# Fitting a helical minibinder to a cytochrome c domain

This site poses a problem of mixed chemistry: its leucines, isoleucines and valine lie among charged and polar groups, so a binder must cover the greasy patches without stranding the charges. The target was a cytochrome c domain-containing protein from Betaproteobacteria, and the 85-residue minibinder met it with two helices. All structures and effects on binding were computed, not measured.

Target: MCATCHGEGGNSRTAGIPSVAGQPKTFLETQLILFREGLRVSPPMQPVTKGLSDREISLLAESFAASPVRVEPAEADPALEKRGREVARKLRCGTCHLPDFRGHAQIPRLAGQREEYLVDAMTALRDKRRSGADTIMSGVLHGVSDADIGAMAHFLSRLR

Starting binder: SRELREHFHAVGILVNNFLVQLEIFAKYVADILADGEAATPEMLKLLAQTLRDMFKEFRRIMRKRRRKFRRIVRRLRRRGELPHR

Each trial mutated the reference, the best binder so far. Mutated residues are the binder's, and the partners they touch are the target's.

## The edges of the site

The first trial combined H9P and E57H. His9 had hydrogen-bonded to target Asp54, and Glu57 to the Ala133 backbone. The predicted interaction was greatly weakened. Both bonds vanished, with His57 resting on Gly132 instead; proline probably also disturbed helix 1.

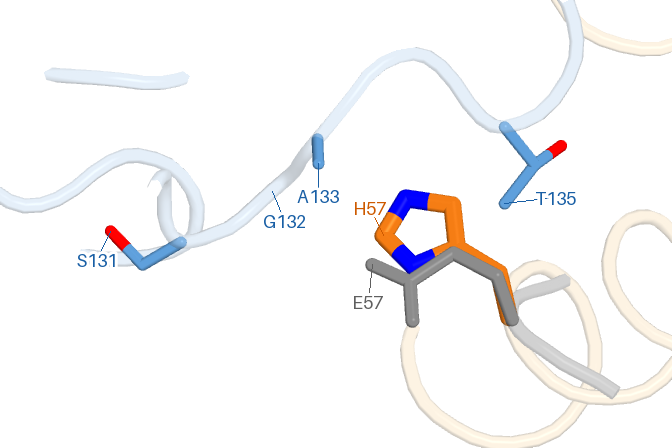
Binder E57H beside target Ser131, Gly132, Ala133 and Thr135, with the old side chain gray, the new one orange and target residues blue. In every panel, a dashed line is a polar contact in that particular model; the text follows the consensus of the predictions, so the two can differ.

I32V and A38S changed two neighbours of target Arg92, which Ile32 leaned on and Ala38 grazed. With these mutations, binding would probably be unchanged. Valine kept the contact, and serine added a hydrogen bond to no evident benefit.

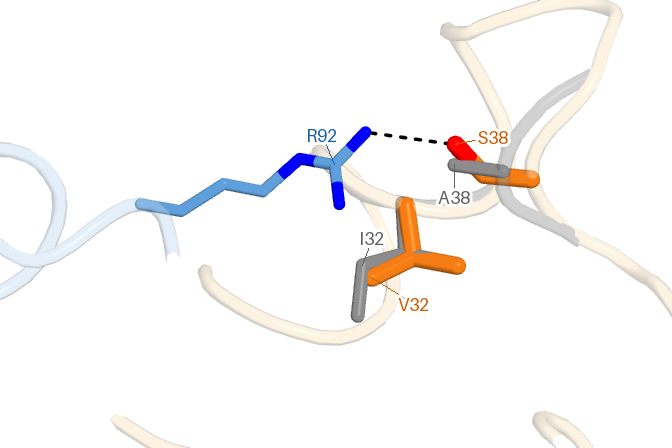
I32V and A38S around target Arg92.

Next came A10Y, I13G, V20A and R60K. Ile13 had covered target Thr30 and Ile33, Val20 met Gln106, and the other two made only glancing contacts. Predicted recognition was far poorer than in the reference. No reliable pose emerged; stripping two hydrophobic side chains from helix 1 was one plausible cause.

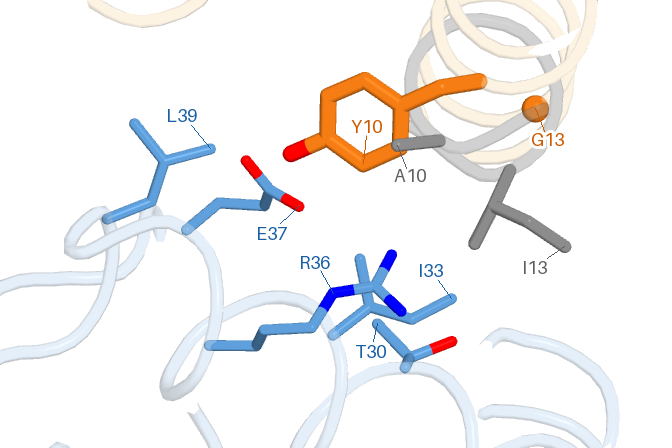
A10Y and I13G near target Thr30, Ile33, Arg36, Glu37 and Leu39.

In N16R, M54I, R60K and K64R, the main contacts at stake were Met54 on target Ile136 and Lys64 on Leu39. Neither variant nor reference was the better predicted binder. Ile54 shifted to Thr135 and Arg64 loosened, while binder Asn17 and Gln21 found backbone hydrogen bonds that perhaps compensated.

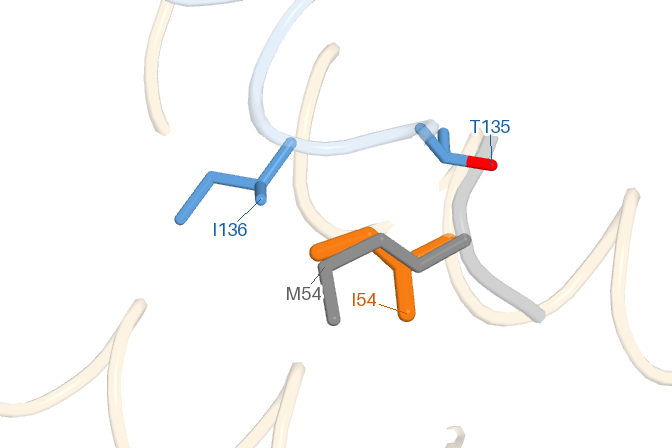
M54I beside target Thr135 and Ile136.

E6H, F25M, I32Q and R65Y spanned the site. Glu6 had sat against the like charge of target Asp54, Phe25 on Ile136 and Ile32 on Arg92, while Arg65 paired with Glu37. In the model, this binder badly underperformed the reference. All four positions kept their partners, though Tyr65 traded the salt bridge for a hydrogen bond, so the contacts hardly explained so large a loss.

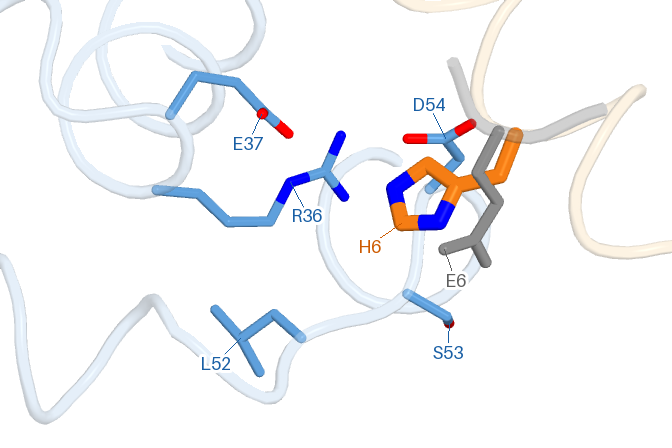
E6H near target Arg36, Glu37, Leu52, Ser53 and Asp54.

## The Arg92 and Leu39 flanks

F25M, Y28M, D31H and K64R followed. Tyr28 had lain on target Arg92 and Val140, and Asp31 bound Arg92 and Thr95; Phe25 and Lys64 met Ile136 and Leu39. The modelled interaction was weakened. Met28 left Arg92, and His31 offered it a hydrogen bond instead of a salt bridge, suggesting a looser hold on that arginine.

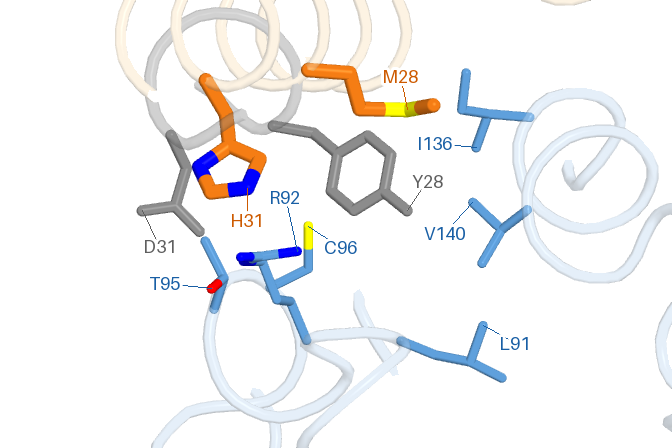
Y28M and D31H with target Leu91, Arg92, Thr95, Cys96, Ile136 and Val140.

L14Q and K64Q replaced two residues resting on target Leu39. Binding would probably be compromised by this pair. Both glutamines still reached Leu39, but an amide presumably made a poorer cover than leucine, and binder Asn17 lost Thr30.

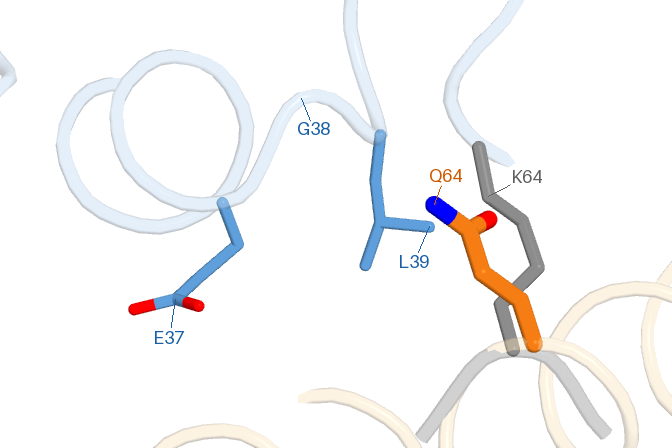
K64Q beside target Glu37, Gly38 and Leu39.

H9Y, A10R, F25Y and D31W enlarged four side chains, which had respectively bonded to target Asp54, brushed Ile33 and Arg36, covered Ile136 and paired with Arg92. Computed recognition fell far below that of the reference. The model could not place this binder confidently, perhaps because of crowding.

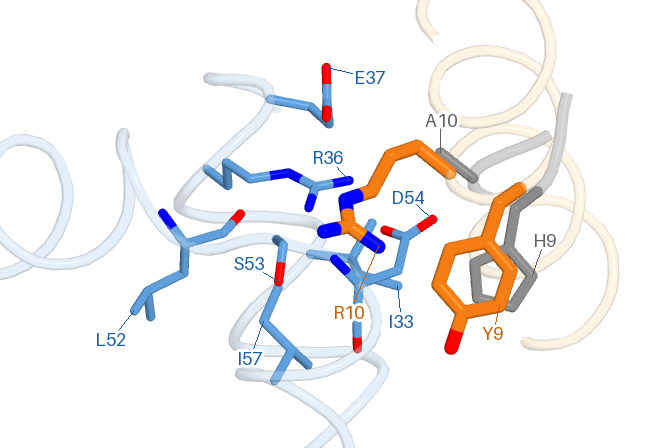
A10R and H9Y laid onto the earlier design's pose, near target Ile33, Arg36, Glu37, Leu52, Ser53, Asp54 and Ile57.

V20I, A38R, I61V and K68R came next. Val20 had touched target Gln106, Ala38 grazed Arg92, Ile61 covered Leu39 and Ala133, and Lys68 paired with Glu37. The reference was by far the better predicted binder. Ile20 and Arg68 kept their partners, but Val61 lost Ala133, and Arg38, although bonded to the Lys90 backbone, probably repelled Arg92.

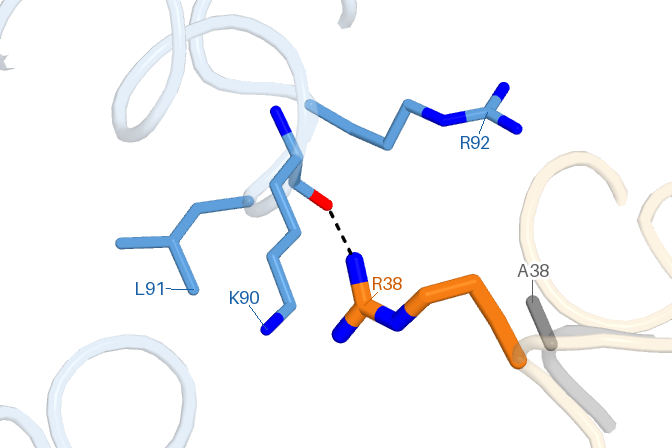
A38R beside target Lys90, Leu91 and Arg92.

## Around Lys128 and Ile107

N17H, I32Y, D53G and E57R altered contacts with target Thr30 and Gln106 (Asn17), Arg92 (Ile32), Lys128 (Asp53), and Ala133 and Thr135 (Glu57). The variant was predicted to fall well short of the reference. His17 gained a hydrogen bond to Gln106, but the other three largely disengaged. Removing two acids near Lys128, and with them a salt bridge, may have been costly.

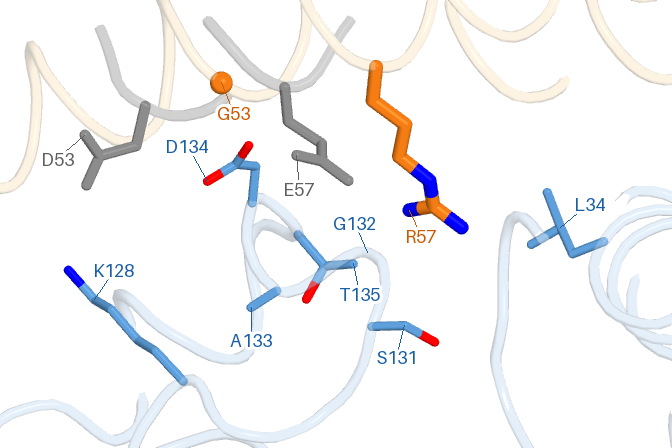
E57R and D53G with target Leu34, Lys128, Ser131, Gly132, Ala133, Asp134 and Thr135.

E6M, I13F, I24E and I32V all fell in helix 1. Glu6 had faced target Asp54, Ile13 lay on Thr30 and Ile33, Ile24 on Cys96 and Ile107, and Ile32 on Arg92. The predicted interaction was strengthened, and all four mutations entered the reference. Phe13 spread over Glu29 and Ile33, Glu24 kept Ile107, and Met6 and Val32 made only light contact. The larger ring and the relief of charge repulsion could have helped, though neither was isolated.

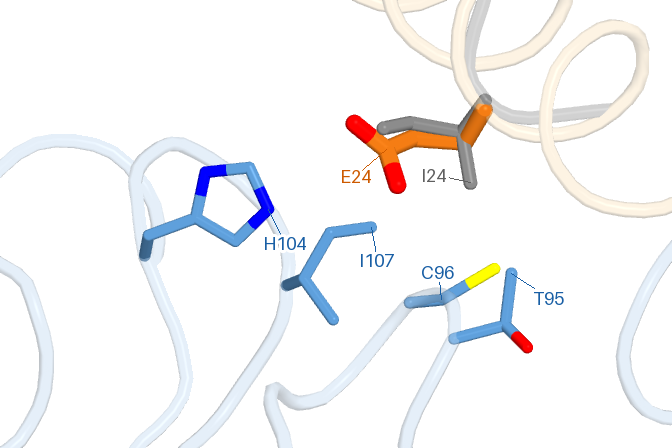
I24E near target Thr95, Cys96, His104 and Ile107.

## Helix 2 and its partners

On this new reference, V20I and I61P changed residues touching target Gln106 and Leu39. Binding would probably suffer severely. Both contacts survived, but binder His9, Phe13 and Leu14 each lost packing, as though a proline in helix 2 had shifted the whole binder.

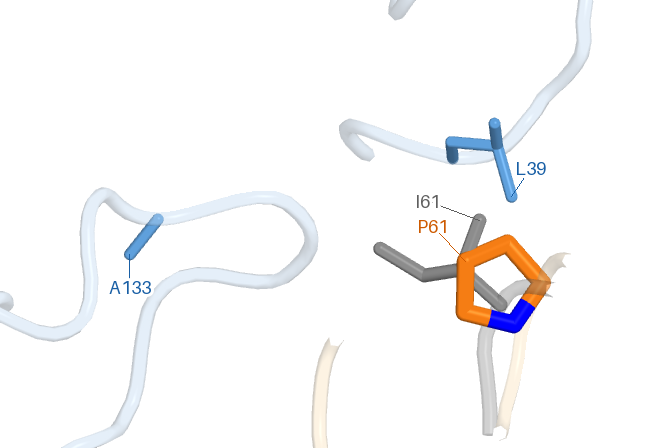
I61P beside target Leu39 and Ala133.

E57D and R65Q shortened a residue lying on target Ala133 and neutralized a partner of Glu37. Predicted recognition equalled that of the reference. Both new side chains made only faint contact, while binder Lys64 bonded to the Gly38 backbone. The Arg65 salt bridge thus seemed dispensable here.

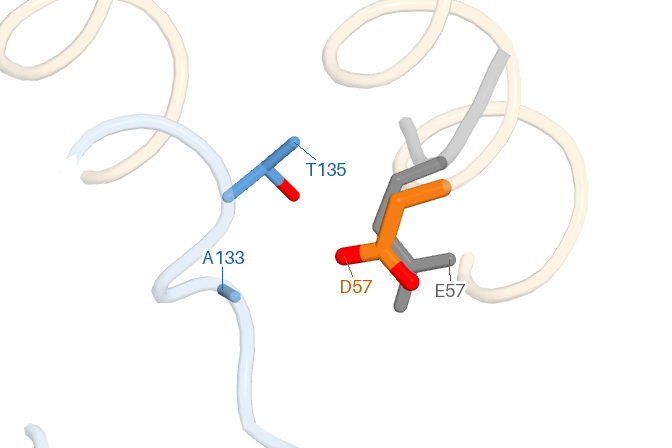
E57D beside target Ala133 and Thr135.

## The central patch and the Asp54 end

E24N, K27Y, T50H and K68Y were tried together. Glu24 had rested on target Ile107, Lys27 skimmed Thr95 and His104, Thr50 brushed Thr135, Ile136 and Gly139, and Lys68 paired with Glu37. Of the two binders, the model strongly preferred the reference. His50 bonded to the Gly139 backbone, but Asn24 scarcely reached Ile107 and Tyr68 abandoned Glu37, losses that probably outweighed the gain.

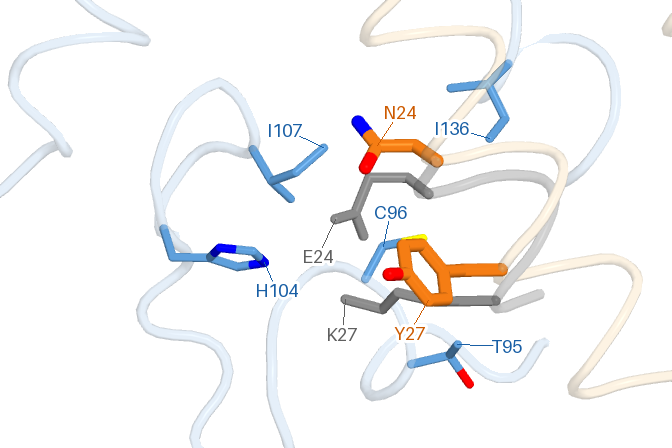
E24N and K27Y with target Thr95, Cys96, His104, Ile107 and Ile136.

F13D, E24K, Y28I and I61L replaced residues on target Glu29 and Ile33, on Ile107, on the Leu91 backbone and its surroundings, and on Leu39, respectively. This binder greatly underperformed the reference in the prediction. It found no dependable pose. Putting aspartate between an acid and an isoleucine looked unfavorable, as did losing the Tyr28 hydrogen bond.

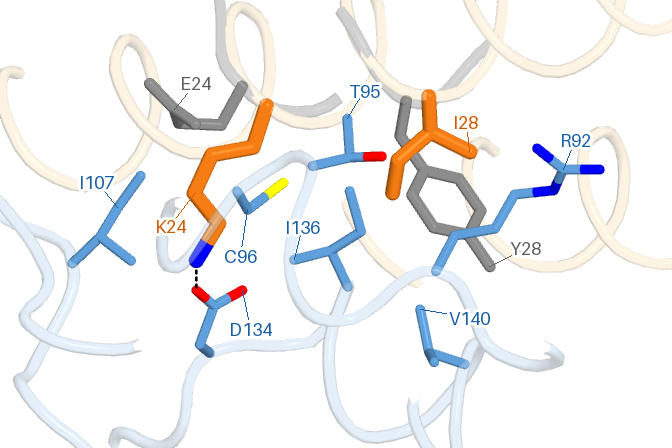
E24K and Y28I near target Arg92, Thr95, Cys96, Ile107, Asp134, Ile136 and Val140.

M6Q, F25K, K64E and R65T followed. Met6 had grazed target Arg36, Leu52 and Asp54, Phe25 covered Ile136, Lys64 met Leu39, and Arg65 bound Glu37. The computed interaction was weakened. Gln6 settled on Arg36 and Asp54, and Thr65 let go. Lys25 now put a charge against Ile136, and Glu64 brought an acid near Glu37; either may have hurt.

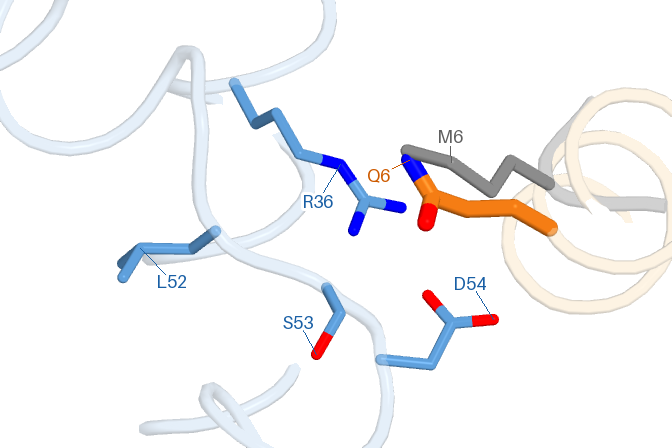
M6Q near target Arg36, Leu52, Ser53 and Asp54.

N16D and Q21M changed an asparagine brushing target Gln106 and a glutamine on Ile136. Binding would probably be improved, and both mutations were carried forward. Asp16 stayed peripheral, whereas Met21 spanned Gln106, Ile107 and Ile136. A flexible nonpolar chain between two isoleucines was the likelier contributor, though it was not tested alone. Binder Lys27 also gained a bond to the Thr95 backbone.

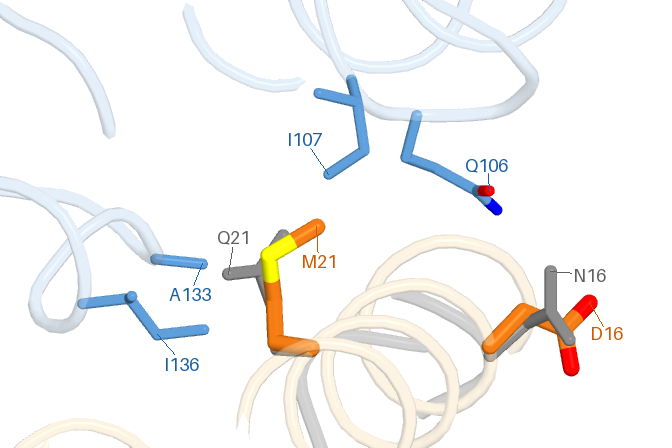
Q21M and N16D with target Gln106, Ile107, Ala133 and Ile136.

M6E and H9N replaced a methionine now lying on target Arg36 and the histidine bonded to Asp54. Modelled recognition matched that of the reference, which was retained. Asn9 kept the hydrogen bond, and Glu6 again sat beside Asp54, suggesting that this repulsion mattered little.

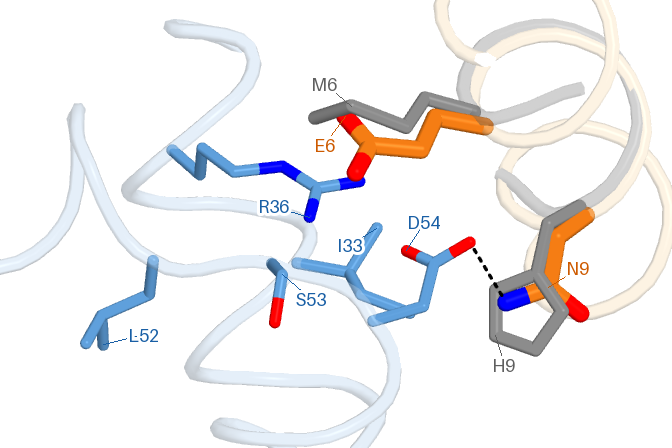
M6E and H9N near target Ile33, Arg36, Leu52, Ser53 and Asp54.

## What the target asks of a binder

The best design carried E6M, I13F, N16D, Q21M, I24E and I32V. It had a confidently modelled interface and was predicted to bind far better than the starting design.

Final binder: SRELRMHFHAVGFLVDNFLVMLEEFAKYVADVLADGEAATPEMLKLLAQTLRDMFKEFRRIMRKRRRKFRRIVRRLRRRGELPHR

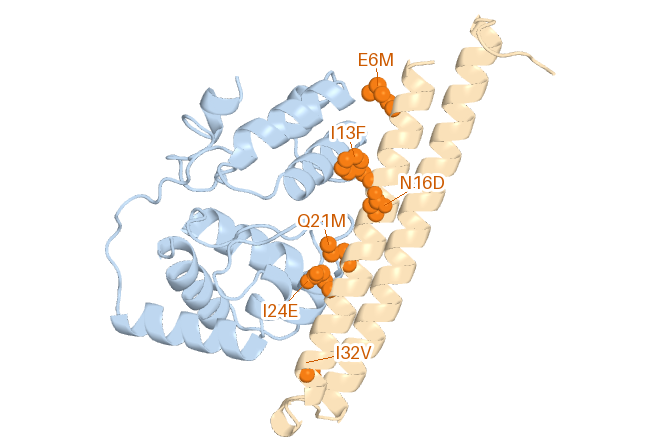
The final complex, with the target pale blue, the binder pale orange and side chains that differ from the start as orange spheres.

The predictions favored nonpolar cover for the target's hydrophobic patches: binder Phe13 on Ile33, Met21 across Ile107 and Ile136, Phe25 on Ile136, and Leu14 and Ile61 on Leu39. Around these, they favored Glu24 beside Ile107, Tyr28 against Leu91 and Arg92, a residue at position 9 that hydrogen-bonds to Asp54, acids facing Arg92 and Lys128, and Lys68 paired with Glu37. Binder positions 6, 16, 32 and 54 tolerated some change.

They disfavored proline in either helix, glycine or aspartate at position 13, another positive charge beside target Arg92, and several bulky substitutions at once. Because every trial combined mutations, these preferences remain inferences about individual residues.